Mutations in a minibinder against an HNH endonuclease

The target was an HNH endonuclease, or possibly one domain of it. Its site combined strands, helices and loops into a hydrophobic surface bordered by charged side chains.

Target sequence: MNWFRRKKTKPQIAPTVPVDYPTGTCVQTENGLFYIKGKFRYRITSMRILDSWDFPYILKSSEAALARHKIGGKLGFRQGTLVKDISNDRMYLISENLRRLIDSPDFFDVMLFPRDKVIEVSSAELALHKEGEKITWQLPPTSLQAGA

Starting binder sequence: RPSLYEELRRRIALLSDPEQRRRAMAALDYERRRAAAGGGGDDDDRDQRRFYRDFLPILAYLINRQRR

Predicted starting complex, target first:
């Protein structure tokens, strides 16, 4: 797939015998992109998910090389990713693989979190994360945040 | 071993925007005051730990993406 070639990968020969990849490795095979966690591999199904992990590089691999890494499912967004459901504008924190509704409408303004760090996602991407407990932070009043 | 509060302070100091650092610290200290004023019960302690747990990964994500 063309989007697999966006990462800077140097030409390499894929191993043809089983390899034990360390947890955290992102690899490309005939069947797509995978994230390695222990004895499992997780398919990366969207560019937005891949971007949230910010892997420094993607290793060229093969299905033969991944024989010791069982399919564990699909990879969700990285821990701590802020996402917005494009269908309803609800905002979520991805935490412990759960999507947690941000129920504090002033969150980004009070914290000055950059809105360009929020990833607009589809319902299919969000479905990778079960719903978790809401985030209902008590934020300081604006008058208490006045600089010094 | 550092407390979650101290870990959050350390991470906040890595944010490159001074106003963002100031606001993040204000939110952290506000939560600490809230927990102390609430009588120190198990529910307040759990709420504070949950707040710290949620804030830490957000900071890690932002630090990694701000690129220096």
């Amino acid at each position: 797939m063309n989007w697999f070639r966006r990462k800077k990968t140097k030409p390499q020969i894929a191993p043809t015998v089983p390899v034990d990849y360390p947890t955290g490795t992102c690899v490309q095979t005939e069947n797509g992109l995978f994230y390695i966690k222990g004895k499992f591999r997780y398919r990366i199904t969207s560019m937005r998910i891949l971007d949230s992990w910010d892997f420094p590089y993607i290793l060229k691999s093969s299905e033969a090389a991944l024989a010791r890494h069982k399919i564990g499912g699909k990879l969700g967004f990285r821990q701590g990713t802020l996402v917005k459901d494009i269908s309803n504008d609800r905002m979520y924190l991805i935490s412990e693989n759960l999507r947690r509704l941000i129920d504090s409408p002033d969150f980004f303004d009070v914290m000055l979190f950059p809105r360009d760090k929020v990833i607009e996602v589809s319902s299919a991407e969000l479905a990778l994360h079960k719903e978790g407990e809401k985030i209902t932070w008590q934020l300081p009043p604006t008058s208490l945040q006045a600089g010094a | 071993r550092p407390s979650l509060y101290e870990e959050l302070r350390r991470r906040i100091a890595l944010l490159s925007d001074p106003e963002q650092r100031r606001r993040a610290m204000a939110a952290l200290d506000y939560e600490r005051r809230r927990a102390a004023a609430g009588g120190g019960g198990d529910d307040d302690d759990r709420d504070q730990r949950r707040f710290y747990r949620d804030f830490l990964p957000i900071l890690a994500y932002l630090i990694n993406r701000q690129r220096r």

The 68-residue binder met the site with its second and third helices. All structures and binding effects here came from computation, with none measured by experiment.

Trial 1. Our model suggested that E19L + D54N hindered recognition of the target relative to the starting design. Binder Glu19 had rested on target Leu112, while binder Asp54 lay against target Leu93 and Trp137 and formed a salt bridge with Arg100. The variant could not be placed reliably, perhaps because neutral asparagine cannot supply that bridge.

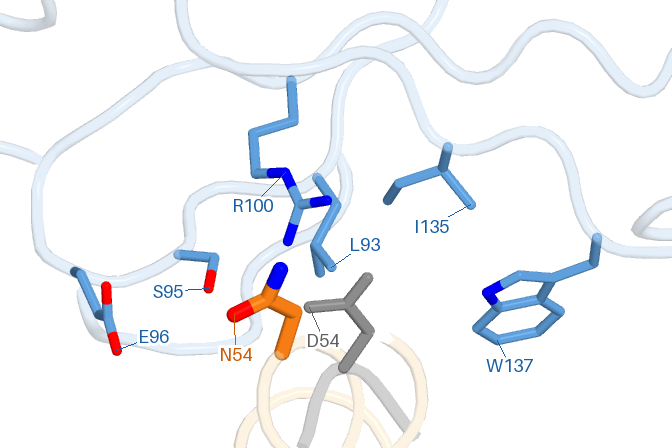
D54N overlaid on the earlier pose, with the old side chain gray, the new one orange, and target residues including Leu93, Arg100 and Trp137 blue. Dashes in these pictures mark polar contacts in a single prediction; only those that persist from model to model count as bonds in the text.

Trial 2. F51M + D54Y, when placed in the running best, unfavorably shifted predicted binding. Binder Phe51 and Asp54 had both touched target Trp137, and no dependable pose emerged without them. Bulky, uncharged tyrosine probably made a poor partner for target Arg100.

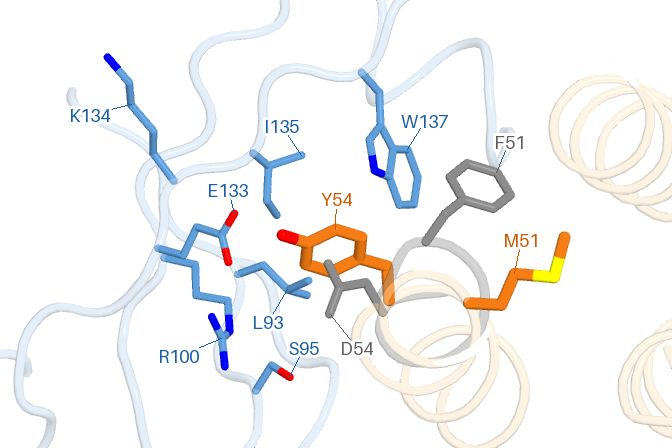
F51M + D54Y near target Leu93, Arg100 and Trp137.

Trial 3. R34H + R53K appeared detrimental to modelled binding. Binder Arg34 had contacted target Gln138, and binder Arg53 had sat near the like-charged target Arg100. Histidine has less reach and lysine remains positive, but the variant's placement was too uncertain to establish a cause.

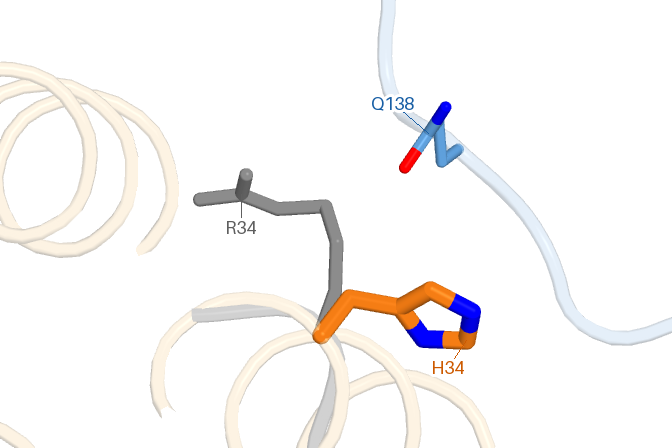
R34H overlaid on the earlier pose, beside target Gln138.

Trial 4. Once Y61F + N64R was in the sequence, predicted affinity was higher. Without its hydroxyl, binder residue 61 kept target Gly80 and Thr81 and added Phe113, suggesting that a nonpolar ring suited this patch. Binder Arg64 engaged target Arg78 more than asparagine had, despite their like charges, and binder Arg65 gained a salt bridge to target Asp51. Both mutations were carried forward.

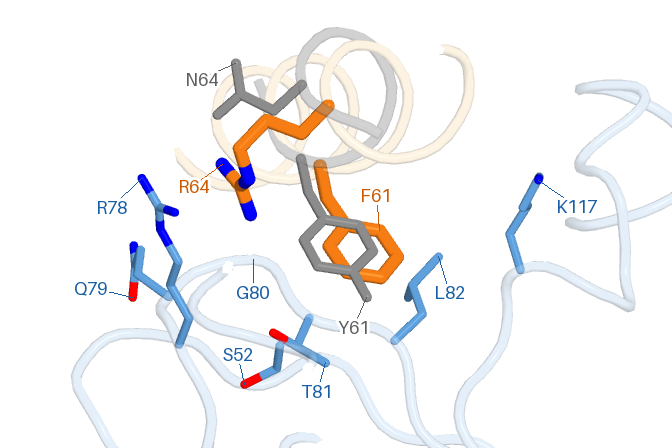
Y61F + N64R near target Arg78, Gly80 and Thr81.

Trial 5. Our model suggested that Q20F + Y30G impaired recognition. Binder Gln20 had hydrogen-bonded to the backbone of target Leu112, and binder Tyr30 had covered target Gln138, Leu139 and Pro140. No reliable pose remained. Either change could have contributed, since phenylalanine lacks glutamine's amide, while glycine removes the ring and tends to loosen helices.

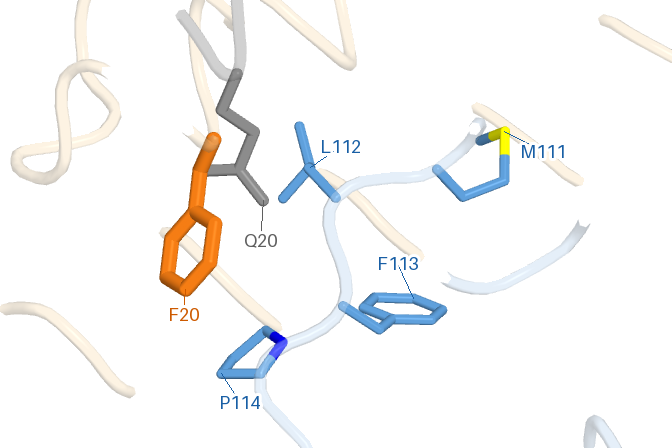
Q20F beside target Met111, Leu112 and Pro114.

Trial 6. Placed in the running best, A24P + P57L favorably shifted computed binding. Binder Pro24 settled against target Met111, which alanine had only grazed, while binder Leu57 kept proline's contacts with target Gln79 and Gly80. Removing a proline may have steadied helix 3, although helix 2 acquired one. Both mutations were kept.

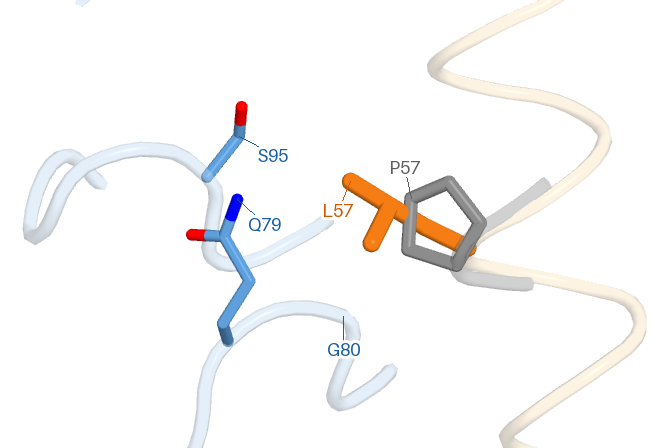
P57L beside target Gln79, Gly80 and Ser95.

Trial 7. Q20N + F55Y appeared detrimental to predicted binding. The shorter binder Asn20 retained a faint contact with target Leu112 but none with Pro114, and binder Tyr55 met target Met111 and Trp137 as phenylalanine had. Losses elsewhere may have mattered more: binder Leu57 left target Gly80, and binder Arg68 lost its salt bridge to target Asp51.

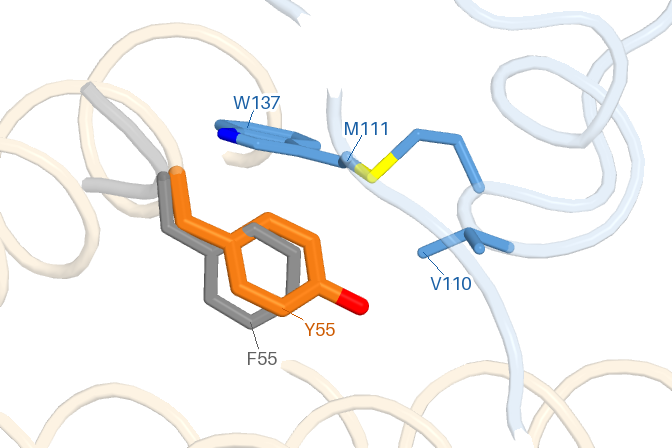
F55Y near target Val110, Met111 and Trp137.

Trial 8. With A27L + F51Y in the sequence, expected affinity was lower. Binder Leu27 pressed on target Pro140, which alanine had only brushed, and binder residue 51 stayed on target Trp137. However, binder Tyr30 lost target Gln138 and binder Phe61 lost target Lys117, so the added bulk may have disturbed how the helices sat.

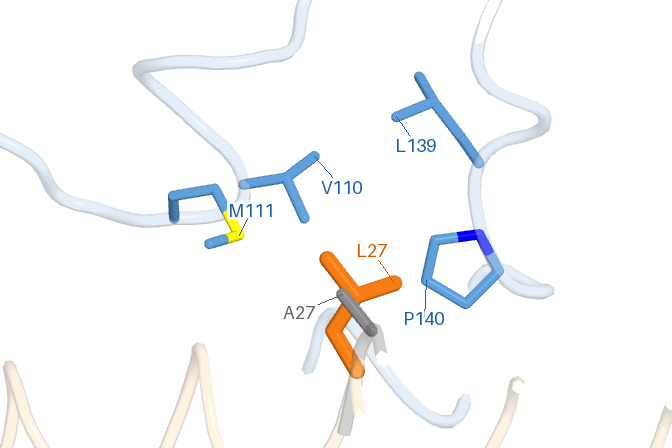
A27L among target Met111, Leu139 and Pro140.

Trial 9. Modelling suggested that D54E + I58V hindered recognition. Binder Glu54 preserved the bridge to target Arg100 and hydrogen-bonded to Trp137, but left Leu93. Binder Ile58 had reached target Leu82, Leu93, Phe107 and Trp137, whereas valine reached only Leu93, probably leaving this hydrophobic pocket underfilled.

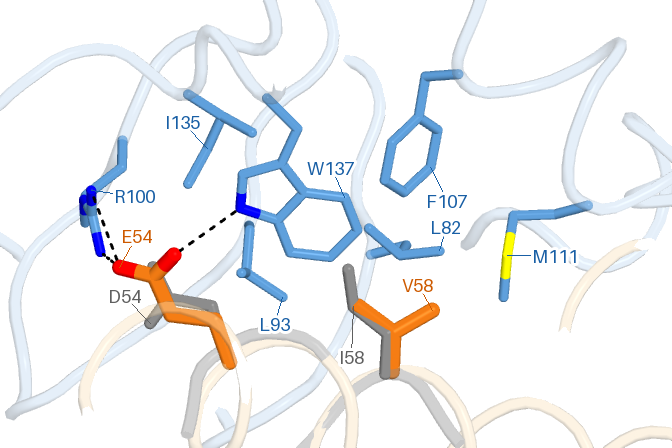
D54E + I58V among target Leu82, Leu93, Arg100, Phe107 and Trp137.

Trial 10. Y30I + F51Y, introduced into the running best, shifted predicted binding sharply for the worse. Binder Tyr30 had spanned target Gln138 to Pro140, and binder Phe51 had leaned on target Trp137. The variant had no trustworthy pose. Branched isoleucine may have been a poor substitute for a flat ring, though its effect was not isolated.

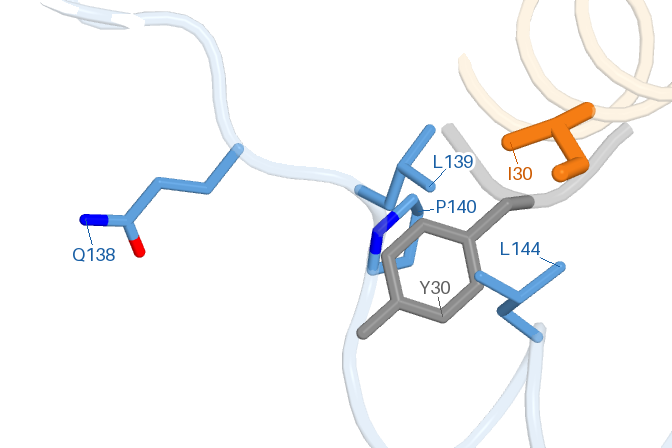
Y30I beside target Gln138, Leu139 and Pro140.

Trial 11. E19Q + L57V appeared harmful to computed binding. Binder residue 19 loosened its contact with target Leu112, and binder Val57 held target Gln79 but lost Gly80. Binder Asp54, Phe61 and Arg65 also lost contacts, suggesting that valine, shorter and less suited to helices than leucine, may have unsettled helix 3.

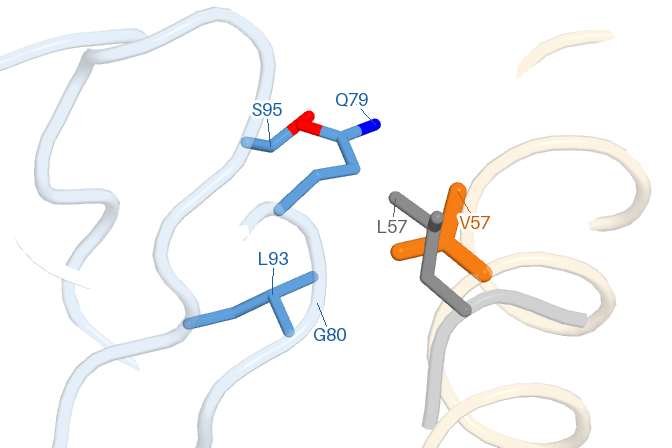
L57V near target Gln79, Gly80 and Leu93.

Trial 12. Once E19F + F51L was present, predicted affinity fell. The new binder side chains kept the old partners, target Leu112 and Trp137 respectively, so local contacts did not explain the result. Farther away, binder Tyr30 slipped off target Gln138 and Leu139.

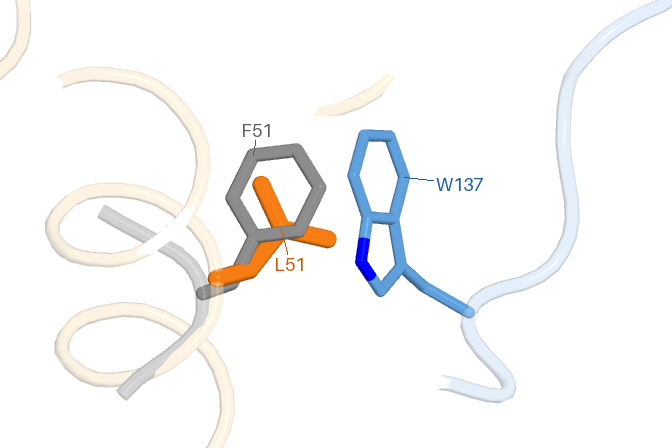
F51L beside target Trp137.

Trial 13. Our model suggested that R23Q + Y30I weakened recognition. Binder Arg23 had hydrogen-bonded to the backbone of target Asp109 and touched Met111 and Leu112, whereas glutamine met only Val110. Binder Ile30 kept target Pro140 but gave up Gln138 and Leu139, again suggesting that this loop needed a broad ring.

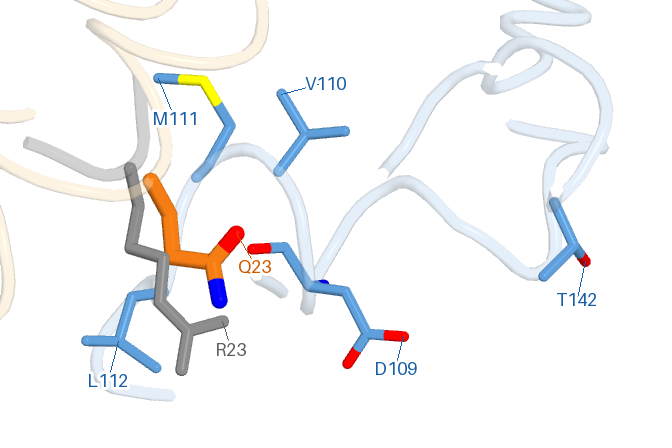
R23Q near target Asp109, Val110, Met111 and Leu112.

Trial 14. A27V + Y30F, when placed in the running best, favorably shifted modelled binding. Binder Val27 turned alanine's glancing contacts with target Met111 and Pro140 into firm ones, plausibly filling a small hydrophobic gap. Binder Phe30 still covered target Gln138 to Pro140, so those contacts did not require the hydroxyl. Both mutations were carried forward.

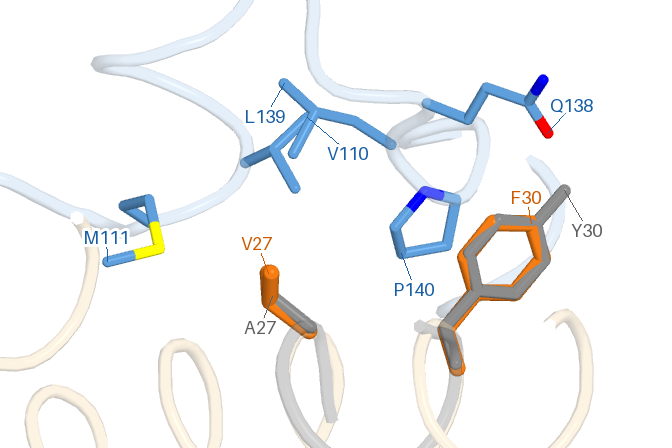
A27V + Y30F among target Met111, Gln138, Leu139 and Pro140.

Trial 15. L8A + F55Y appeared inconsequential for predicted binding. Binder residue 8, in helix 1, made no stable target contact in either form. Binder Tyr55 retained target Met111 and Trp137, suggesting that its hydroxyl was tolerated but added little. The running best stayed as it was.

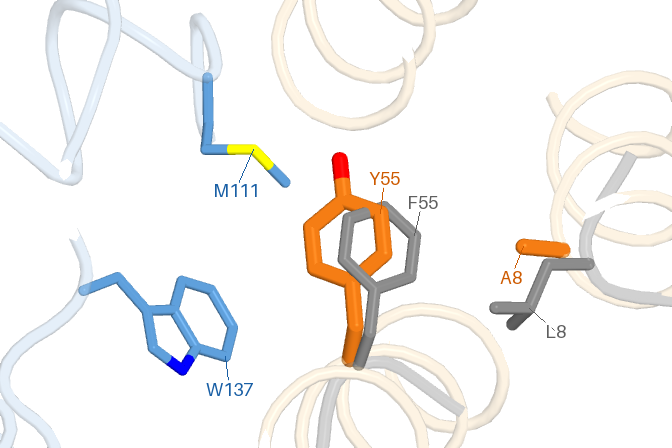
L8A + F55Y, with target Met111 and Trp137.

Trial 16. Once R23Q + P24W was in the sequence, computed affinity was higher. Binder residue 23 moved its backbone hydrogen bond from target Asp109 to Val110, keeping Leu112 but releasing Met111 and Gln145. Binder Trp24 stayed against target Met111 and added a hydrogen bond to its backbone, which proline cannot donate. Binder Gln20 also regained its bond to the backbone of target Leu112. These bonds and a more regular helix 2 may explain the gain, and both mutations were kept.

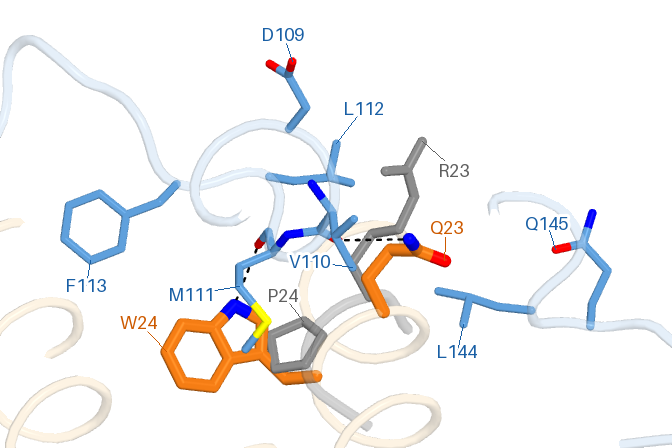
R23Q + P24W near target Asp109, Val110, Met111 and Leu112.

Trial 17. Our model suggested that F61L + R65M severely hindered recognition. Binder Leu61 kept target Leu82 and Phe113 but lost the ring's contacts with Thr81 and Ile119. Binder Met65 lacked arginine's salt bridge to target Asp51 and hydrogen bond to the Lys117 backbone, and binder Arg68 lost target Asp51 too. Reduced packing and lost charge pairing may both have contributed.

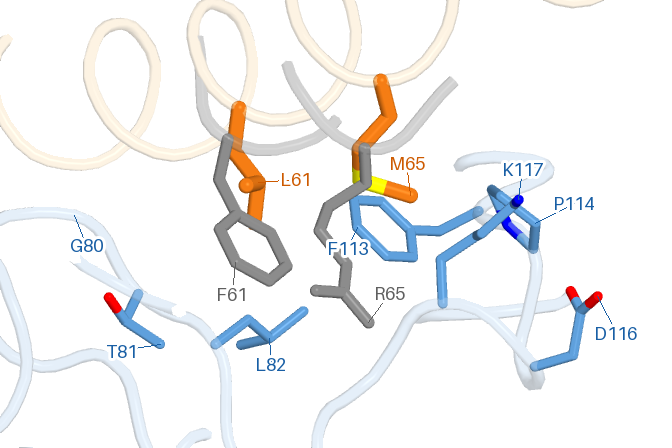
F61L + R65M among target Thr81, Leu82, Phe113 and Lys117.

Trial 18. E19K + F51M, placed in the running best, left predicted binding about where it was. Binder Lys19 kept target Leu112 despite the charge reversal and added Ala148, while binder Met51 stayed on target Trp137. Contacts gained elsewhere may have offset the lost bridge between binder Arg53 and target Glu96. Neither mutation was kept.

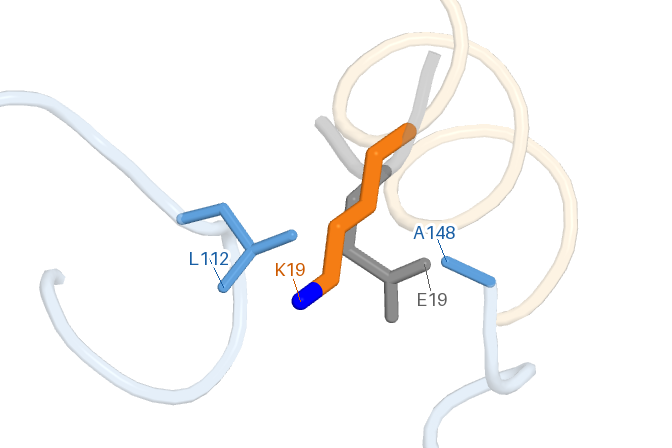
E19K beside target Leu112 and Ala148.

The best design came from trial 16 and was predicted, with a confidently modelled interface, to bind far better than the start. It differed from the start by R23Q + A24W + A27V + Y30F + P57L + Y61F + N64R.

Final binder sequence: RPSLYEELRRRIALLSDPEQRRQWMAVLDFERRRAAAGGGGDDDDRDQRRFYRDFLLILAFLIRRQRR

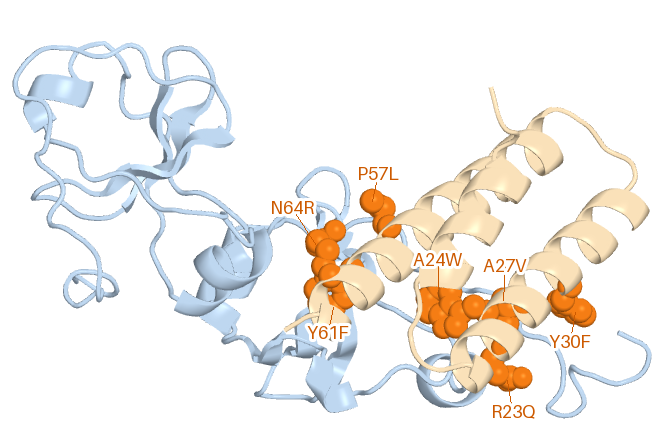
The final complex, with the target pale blue, the binder pale orange, and side chains that differ from the start as orange spheres.

Because mutations came in pairs, preferences at single positions remained inferences. On binder helix 2, the predictions favored hydrogen-bond donors facing the backbone of target Val110 to Leu112, supplied by binder Gln20, Gln23 and Trp24. They also favored a compact hydrophobic residue at 27 and an aromatic ring at 30 over target Gln138 to Pro140.

On binder helix 3, they favored Asp54 opposite target Arg100, and Leu57, Ile58 and Phe61 across the surface around target Leu82, Leu93 and Phe113. Binder positions 51 and 55 suited large hydrophobic side chains against target Trp137, with some latitude, while binder Arg65 and Arg68 supplied positive charge for target Asp51. The predictions argued against designs that neutralized binder position 54 or 65, shortened 57 or 58 to valine, or removed the ring at 30 or 61.